The site on this four-helix bundle protein from Katanobacteria poses a mixed chemical problem. Its helices display greasy leucine, isoleucine and methionine side chains right beside arginines and lysines, so a binder has to cover nonpolar surface while accommodating positive charge. The binder here is a nanobody, and both chains are numbered sequentially, without an antibody numbering scheme.

Target sequence: MLSRQDQLVERLTKFALDCANLLKSLSLTEQNKIYGKQLVRSSSSIGANYVEATVASSKKEFANCVNIARREAKESLYWLNLLRKVSNSTDFIDLVDESEQILRILSAMVKTSKLE

Starting nanobody: QVQLQESGGGSVQAGGSLTLSCAASGYTLEDRVIGWFRQAPGKENEGVAAIIIFVDRTTYADSVKGRFTISRDNAKDTVYLRMNSLKPEDTAIYYCASFSIRSRDLDEWEYWGQGTQVTVSS

Here is the predicted structure of the unmutated complex.
Amino acid sequence: MLSRQDQLVERLTKFALDCANLLKSLSLTEQNKIYGKQLVRSSSSIGANYVEATVASSKKEFANCVNIARREAKESLYWLNLLRKVSNSTDFIDLVDESEQILRILSAMVKTSKLE
Amino acid sequence: QVQLQESGGGSVQAGGSLTLSCAASGYTLEDRVIGWFRQAPGKENEGVAAIIIFVDRTTYADSVKGRFTISRDNAKDTVYLRMNSLKPEDTAIYYCASFSIRSRDLDEWEYWGQGTQVTVSS
């Protein structure tokens, strides 16, 4: 059975792959290419930075790495909302919801890492 | 309506142990972050420990690390703070607090218990 830490890594990985797969279904407009490239980078960076946090050697290092992941999650939400609007597609609703949940999870981790 | 109730406070000699409980009602712990705070007489409220339930992640203030352990019992919607090797400096009113990851404002602790007194004699 995977730890909750490993479960979160899998969840972040799935999110990045789902973003990439949804982008394959979009028409090749200039907007979709530009915004999609940004989303691929930011969505994959969430998990990468969280993985770095899992091997942090200090509370401060952990908090820094998670905060970077949080910012990438916030950026991913921004690109997803742009892609949803320019594509006028309901296919983005689940990914927007997941990005918001990921953002809230990572924000809670940053908040609790700042204890005393 | 969420309510938090602390219990398990009391008096103990230095070096002793106590376990505090924080029972939640109103909804389940699953989406919640639970924190323990304390306020000594004449001092500011300070964070002691926290648990992020949905990822099972605990964090401790440096002043209690290695002595205090936060844990949970999801079946009872209860979070515990086991306090070992207690010092007179740990004397304070201890509060549990929570927020939901679904809250609009993650910068604030939404709900607070009434507090339970811990007194550590030298």

All structures and outcomes below are computed, and none has been confirmed by experiment. Each step is compared with the baseline, the best design up to that point.

## Step 1: binder Asp107

The first substitution is aspartate 107 to asparagine, in CDR3, where the aspartate makes a backbone hydrogen bond to target Lys111. The variant is predicted to bind about as well as the baseline, which stays. Asparagine keeps the bond, suggesting that the charge matters little here.

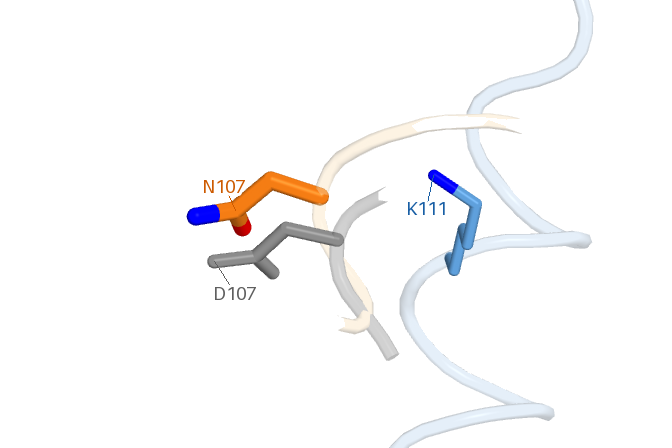
Aspartate 107 to asparagine beside target Lys111, with the old side chain gray, the new one orange and the target blue. Dashes in these pictures mark polar contacts in a single prediction; the discussion ignores those that don't recur across predictions.

## Step 2: binder Trp109

Tryptophan 109 to asparagine replaces a CDR3 ring that packs against target Lys111. The predicted effect on binding is detrimental, so tryptophan stays. The variant cannot be placed reliably on the target. A small amide probably cannot replace the broad surface that an indole offers lysine's hydrocarbon stem.

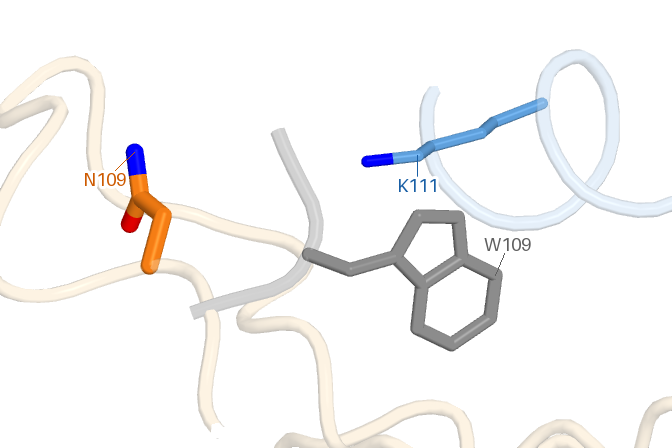
Tryptophan 109 to asparagine, with target Lys111.

## Step 3: binder Arg104

Arginine 104 to glutamine alters a CDR3 residue that only grazes the target's own Arg104. Predicted affinity improves, and this becomes the baseline.

The glutamine has no persistent target contact, so the benefit may come from removing positive charge near a positive surface. Elsewhere, binder Phe37 meets target Leu115, binder Asp105 makes a backbone hydrogen bond to target Lys111, and binder Asp107 pairs with target Lys114. Binder Thr59 and Leu106 lose their packing on target Thr112 and Arg104, respectively.

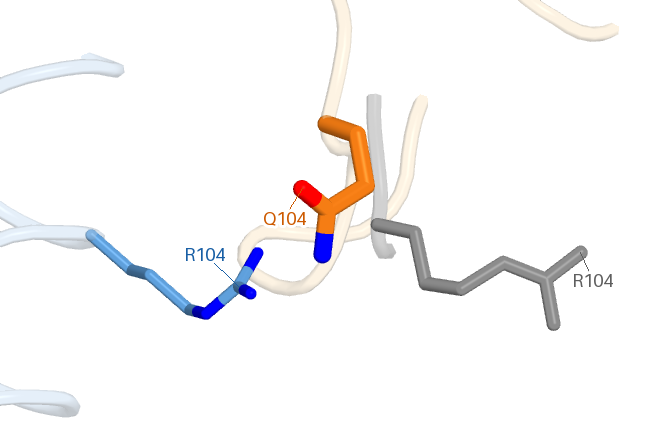
Binder arginine 104 to glutamine, with target Arg104.

## Step 4: binder Ser103

Serine 103 to glutamate changes another CDR3 residue that just brushes target Arg104. The result is a comparable predicted hit, and serine is retained. Glutamate forms a salt bridge with target Lys111, but binder Trp109 stops packing on that lysine, so the two effects may cancel.

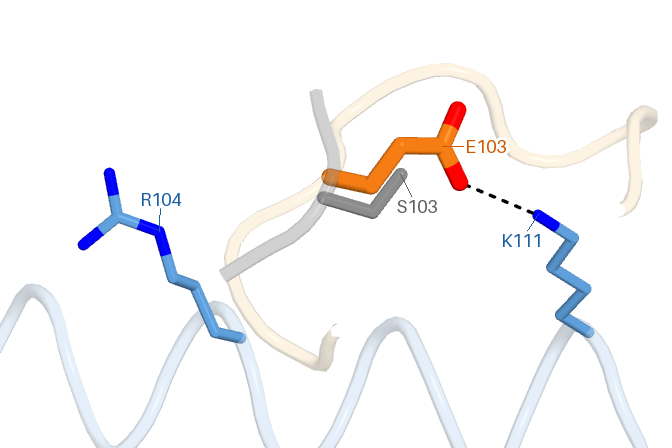
Serine 103 to glutamate, with target Arg104 and Lys111.

## Step 5: binder Asp56

In CDR2, aspartate 56 to asparagine neutralizes a residue lying against target Arg4. The variant is modelled as a worse binder and is dropped. No dependable binding mode emerges, so the contacts cannot tell us why.

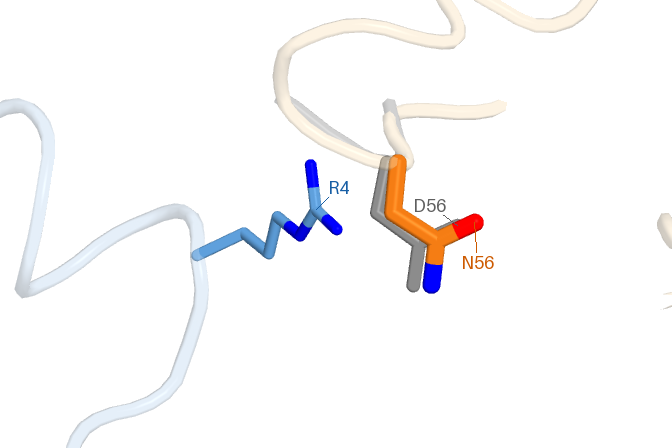
Aspartate 56 to asparagine, with target Arg4.

## Step 6: binder Arg57

Arginine 57 to isoleucine swaps a CDR2 side chain resting on target Phe62. The computed effect on binding is favorable, and the substitution is carried forward. Isoleucine packs on target Met109, and binder Arg72 no longer sits close to target Arg4. Both the nonpolar contact and reduced repulsion plausibly help.

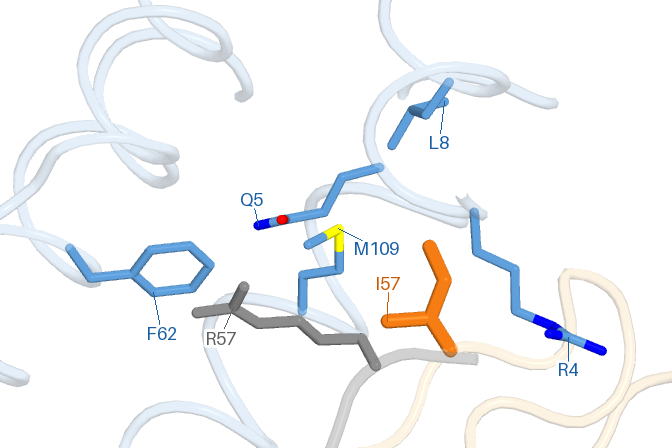
Arginine 57 to isoleucine, with target Arg4, Leu8, Phe62 and Met109.

## Step 7: binder Ile52, Phe99 and Asp105

This step combines isoleucine 52 to tyrosine, phenylalanine 99 to aspartate and aspartate 105 to tryptophan. In CDR2, Ile52 touches target Ala108 and Met109. In CDR3, Phe99 covers target Ala108 and Lys111, and Asp105 has a backbone hydrogen bond to that lysine.

Predicted affinity declines sharply, so the baseline stands. The complex has no trustworthy geometry. Crowding at binder position 52 or burying charge at 99 could be responsible, but the substitutions cannot be separated.

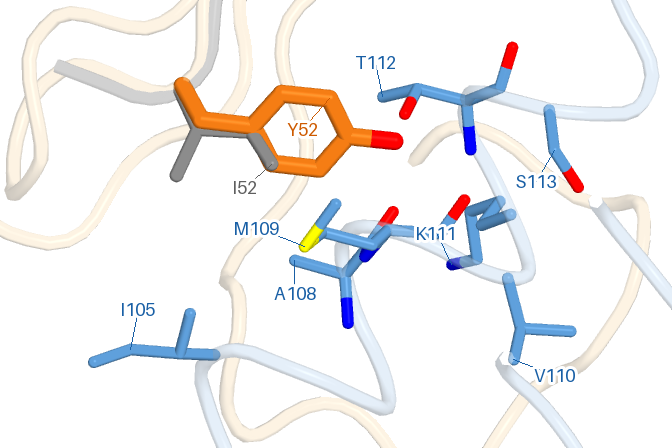
Isoleucine 52 to tyrosine, with target Ile105, Ala108, Met109 and Thr112.

## Step 8: binder Phe54, Thr59 and Arg102

Here we have phenylalanine 54 to isoleucine and threonine 59 to glycine in CDR2, plus arginine 102 to glutamine in CDR3. Phe54 contacts target Gln101 and Ile105, Thr59 contacts target Thr112 and Leu115, and Arg102 lies against the like-charged target Arg104. The combination is a stronger predicted hit, and all three enter the baseline.

Ile54 stays on target Ile105, while Gly59 scarcely reaches the threonine's partners. Gln102 packs on target Arg104 and makes a backbone hydrogen bond to it, as binder Ile101 now does too. Binder Ile57 gains target Leu8, while binder Phe37 loses target Leu115. Relief of charge repulsion is a plausible explanation, though no substitution is isolated.

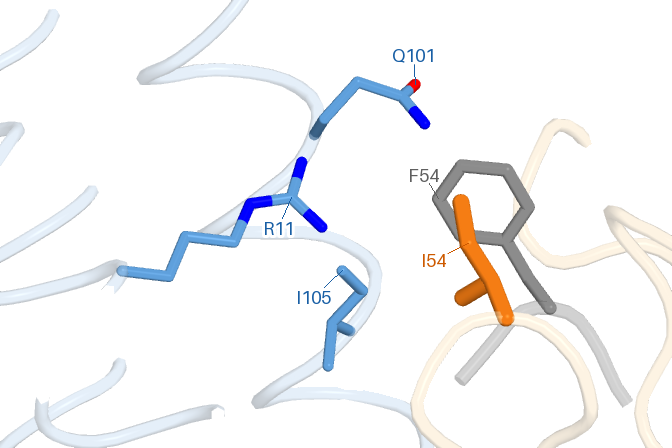
Phenylalanine 54 to isoleucine, with target Arg11, Gln101 and Ile105.

## Step 9: binder Ile54, Asp56 and Asp107

The substitutions are isoleucine 54 to phenylalanine, aspartate 56 to glycine and aspartate 107 to glutamate. Ile54 sits on target Ile105, Asp56 packs, hydrogen-bonds and forms a salt bridge with target Arg4, and Asp107 grazes target Lys111.

This variant is expected to be a far worse binder and is discarded. It has no reliable placement. Earlier baselines accommodate Phe54, which makes the missing side chain at binder position 56 a suspect, though an unproven one.

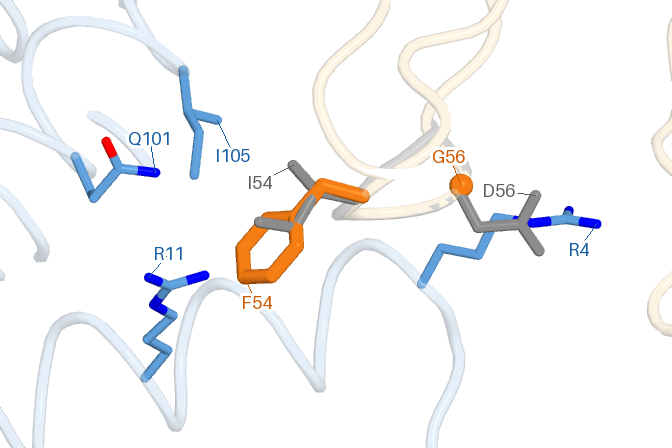
Isoleucine 54 to phenylalanine and aspartate 56 to glycine, with target Arg4 and Ile105.

## Step 10: binder Ile101

Isoleucine 101 to leucine reshapes a CDR3 residue with packing and a backbone hydrogen bond to target Arg104. The predicted effect is neutral, and isoleucine stays. Leucine keeps the bond and shifts its packing to target Ile105, apparently an even trade.

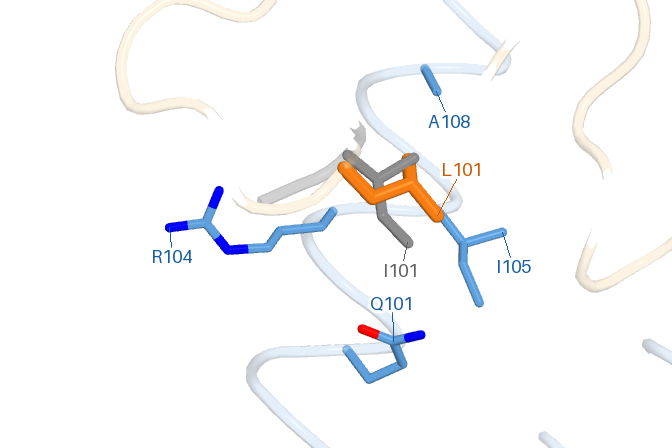
Isoleucine 101 to leucine, with target Arg104 and Ile105.

## Step 11: binder Gly59 and Leu106

Glycine 59 to threonine comes with leucine 106 to isoleucine. Gly59 hardly reaches target Thr112 and Leu115, while Leu106, in CDR3, packs on target Ser107 and makes a backbone hydrogen bond to target Lys111. Computed affinity improves, and both are kept.

Thr59 packs on target Thr112 and Leu115 again, and binder Phe37 returns to that leucine, although binder Ile101 loses its backbone bond to target Arg104. Ile106 has the same contacts as its predecessor. The restored packing is therefore the likelier cause, and the glycine may simply have been a passenger in step 8.

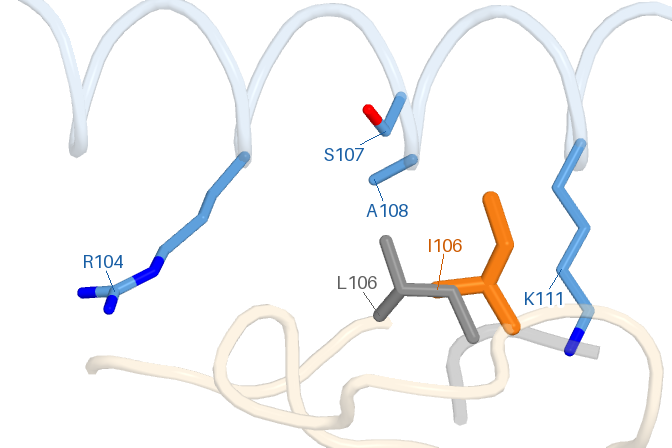
Leucine 106 to isoleucine, with target Ser107 and Lys111.

## Step 12: binder Ile54

Isoleucine 54 to valine trims the side chain resting on target Ile105. It gives a comparable predicted hit, leaving the baseline unchanged. Valine still reaches the same partner, so the extra carbon seems dispensable.

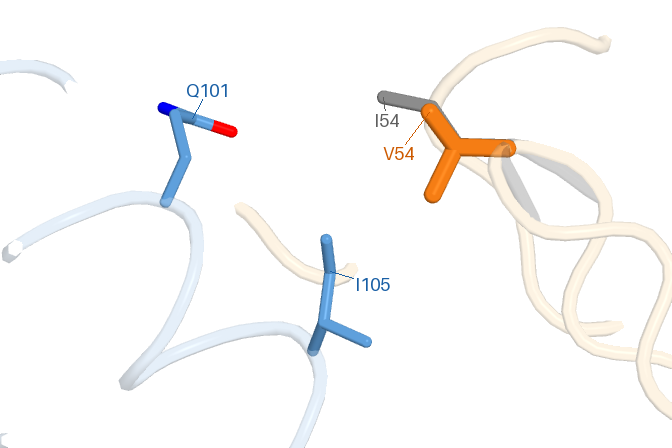
Isoleucine 54 to valine, with target Gln101 and Ile105.

## Step 13: binder Asp56

Aspartate 56 to arginine reverses the charge of a residue that packs on target Arg4 and forms a salt bridge with it. The variant is predicted to be about as good a binder as the baseline, and aspartate stays.

Arginine keeps the packing despite the neighboring like charge, so the salt bridge appears inessential. Charge alone therefore does not explain the asparagine result in step 5, which also comes from an earlier baseline.

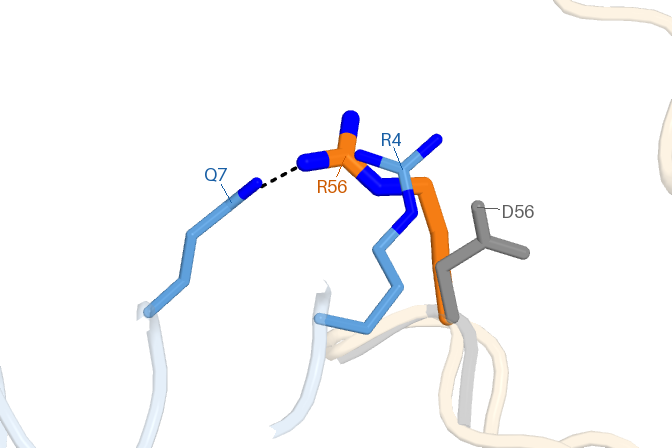
Aspartate 56 to arginine, with target Arg4 and Gln7.

## Step 14: binder Ile52, Ile57 and Gln102

This step joins isoleucine 52 to methionine, isoleucine 57 to leucine and glutamine 102 to glycine. Ile52 touches target Ala108 and Met109, Ile57 touches target Arg4, Leu8 and Met109, and Gln102 packs and hydrogen-bonds with target Arg104. The modelled effect is detrimental, and none is kept.

Met52 adds target Ile105, Leu57 trades target Arg4 and Leu8 for Phe62 and Thr112, and Gly102 nearly loses target Arg104. Binder Glu30 gains a salt bridge with target Arg4, but binder Ile54 and Val55 both leave target Ile105. The rearranged packing and lost glutamine may together outweigh the gains.

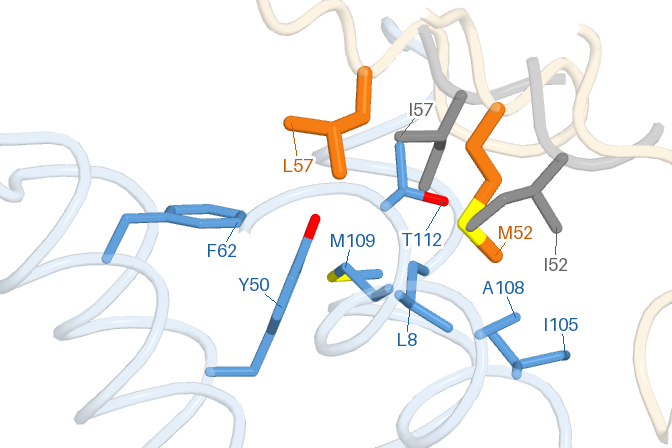
Isoleucine 52 to methionine and isoleucine 57 to leucine, with target Leu8, Phe62, Ile105 and Met109.

## Step 15: binder Thr59, Glu108 and Trp109

The substitutions are threonine 59 to serine, glutamate 108 to aspartate and tryptophan 109 to methionine. Thr59 covers target Thr112 and Leu115. In CDR3, Glu108 makes a backbone hydrogen bond to target Lys111, and Trp109 packs on it. Predicted affinity declines, and the baseline holds.

Ser59 keeps target Thr112 and hydrogen-bonds to it but loses Leu115, while Asp108 and Met109 on the binder make no lasting contact. Binder Phe37, Ile57 and Phe99 also shed packing. Thinner coverage of target Lys111 and Leu115 is a likely reason.

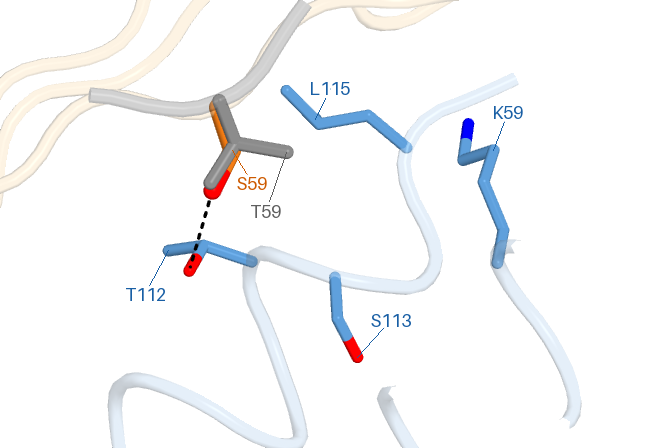
Threonine 59 to serine, with target Thr112 and Leu115.

## Step 16: binder Val33, Ile52 and Trp109

Valine 33 to threonine is combined with isoleucine 52 to phenylalanine and tryptophan 109 to arginine. Val33, in CDR1, skims target Ala108 and Thr112, Ile52 contacts target Ala108 and Met109, and Trp109 lies on target Lys111.

The result is a much weaker predicted hit and is rejected. No convincing complex forms. A bulky ring at binder position 52 and positive charge facing the lysine are both plausible causes, neither tested alone.

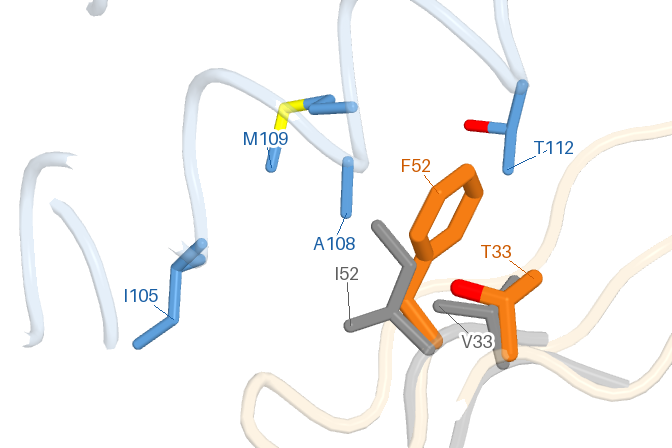
Isoleucine 52 to phenylalanine and valine 33 to threonine, with target Ala108, Met109 and Thr112.

## What the predictions favor

The best design comes from step 11 and is predicted to bind far better than the start, with a confidently modelled interface. It differs by Ile54, Ile57, Gln102, Gln104 and Ile106.

Final nanobody: QVQLQESGGGSVQAGGSLTLSCAASGYTLEDRVIGWFRQAPGKENEGVAAIIIIVDITTYADSVKGRFTISRDNAKDTVYLRMNSLKPEDTAIYYCASFSIQSQDIDEWEYWGQGTQVTVSS

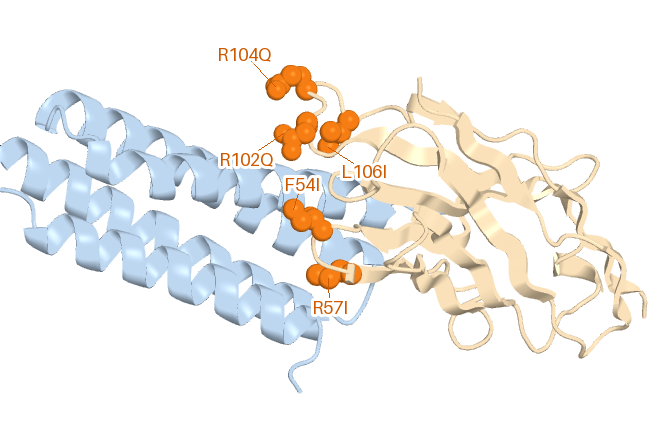
The final complex, with the target pale blue, the binder pale orange and the side chains that differ from the start as orange spheres.

The predictions favor compact, branched nonpolar side chains in CDR2: binder Ile52 and Ile57 around target Met109, and isoleucine or valine at binder position 54 on target Ile105. Binder Thr59 and framework Phe37 cover target Leu115. In CDR3, they favor aromatic Phe99 and Trp109 against target Lys111, supported by backbone hydrogen bonds, and neutral glutamines at binder positions 102 and 104, near target Arg104.

Removing arginine from binder positions 57, 102 and 104 accompanies predicted gains, but charge is no universal rule. Position 56 tolerates aspartate or arginine against target Arg4, and an added salt bridge need not help. The changes to avoid are replacing binder Trp109, putting asparagine at 56 and, on the weaker evidence of combined substitutions, using glycine at 56 or 102 or an aromatic ring at 52.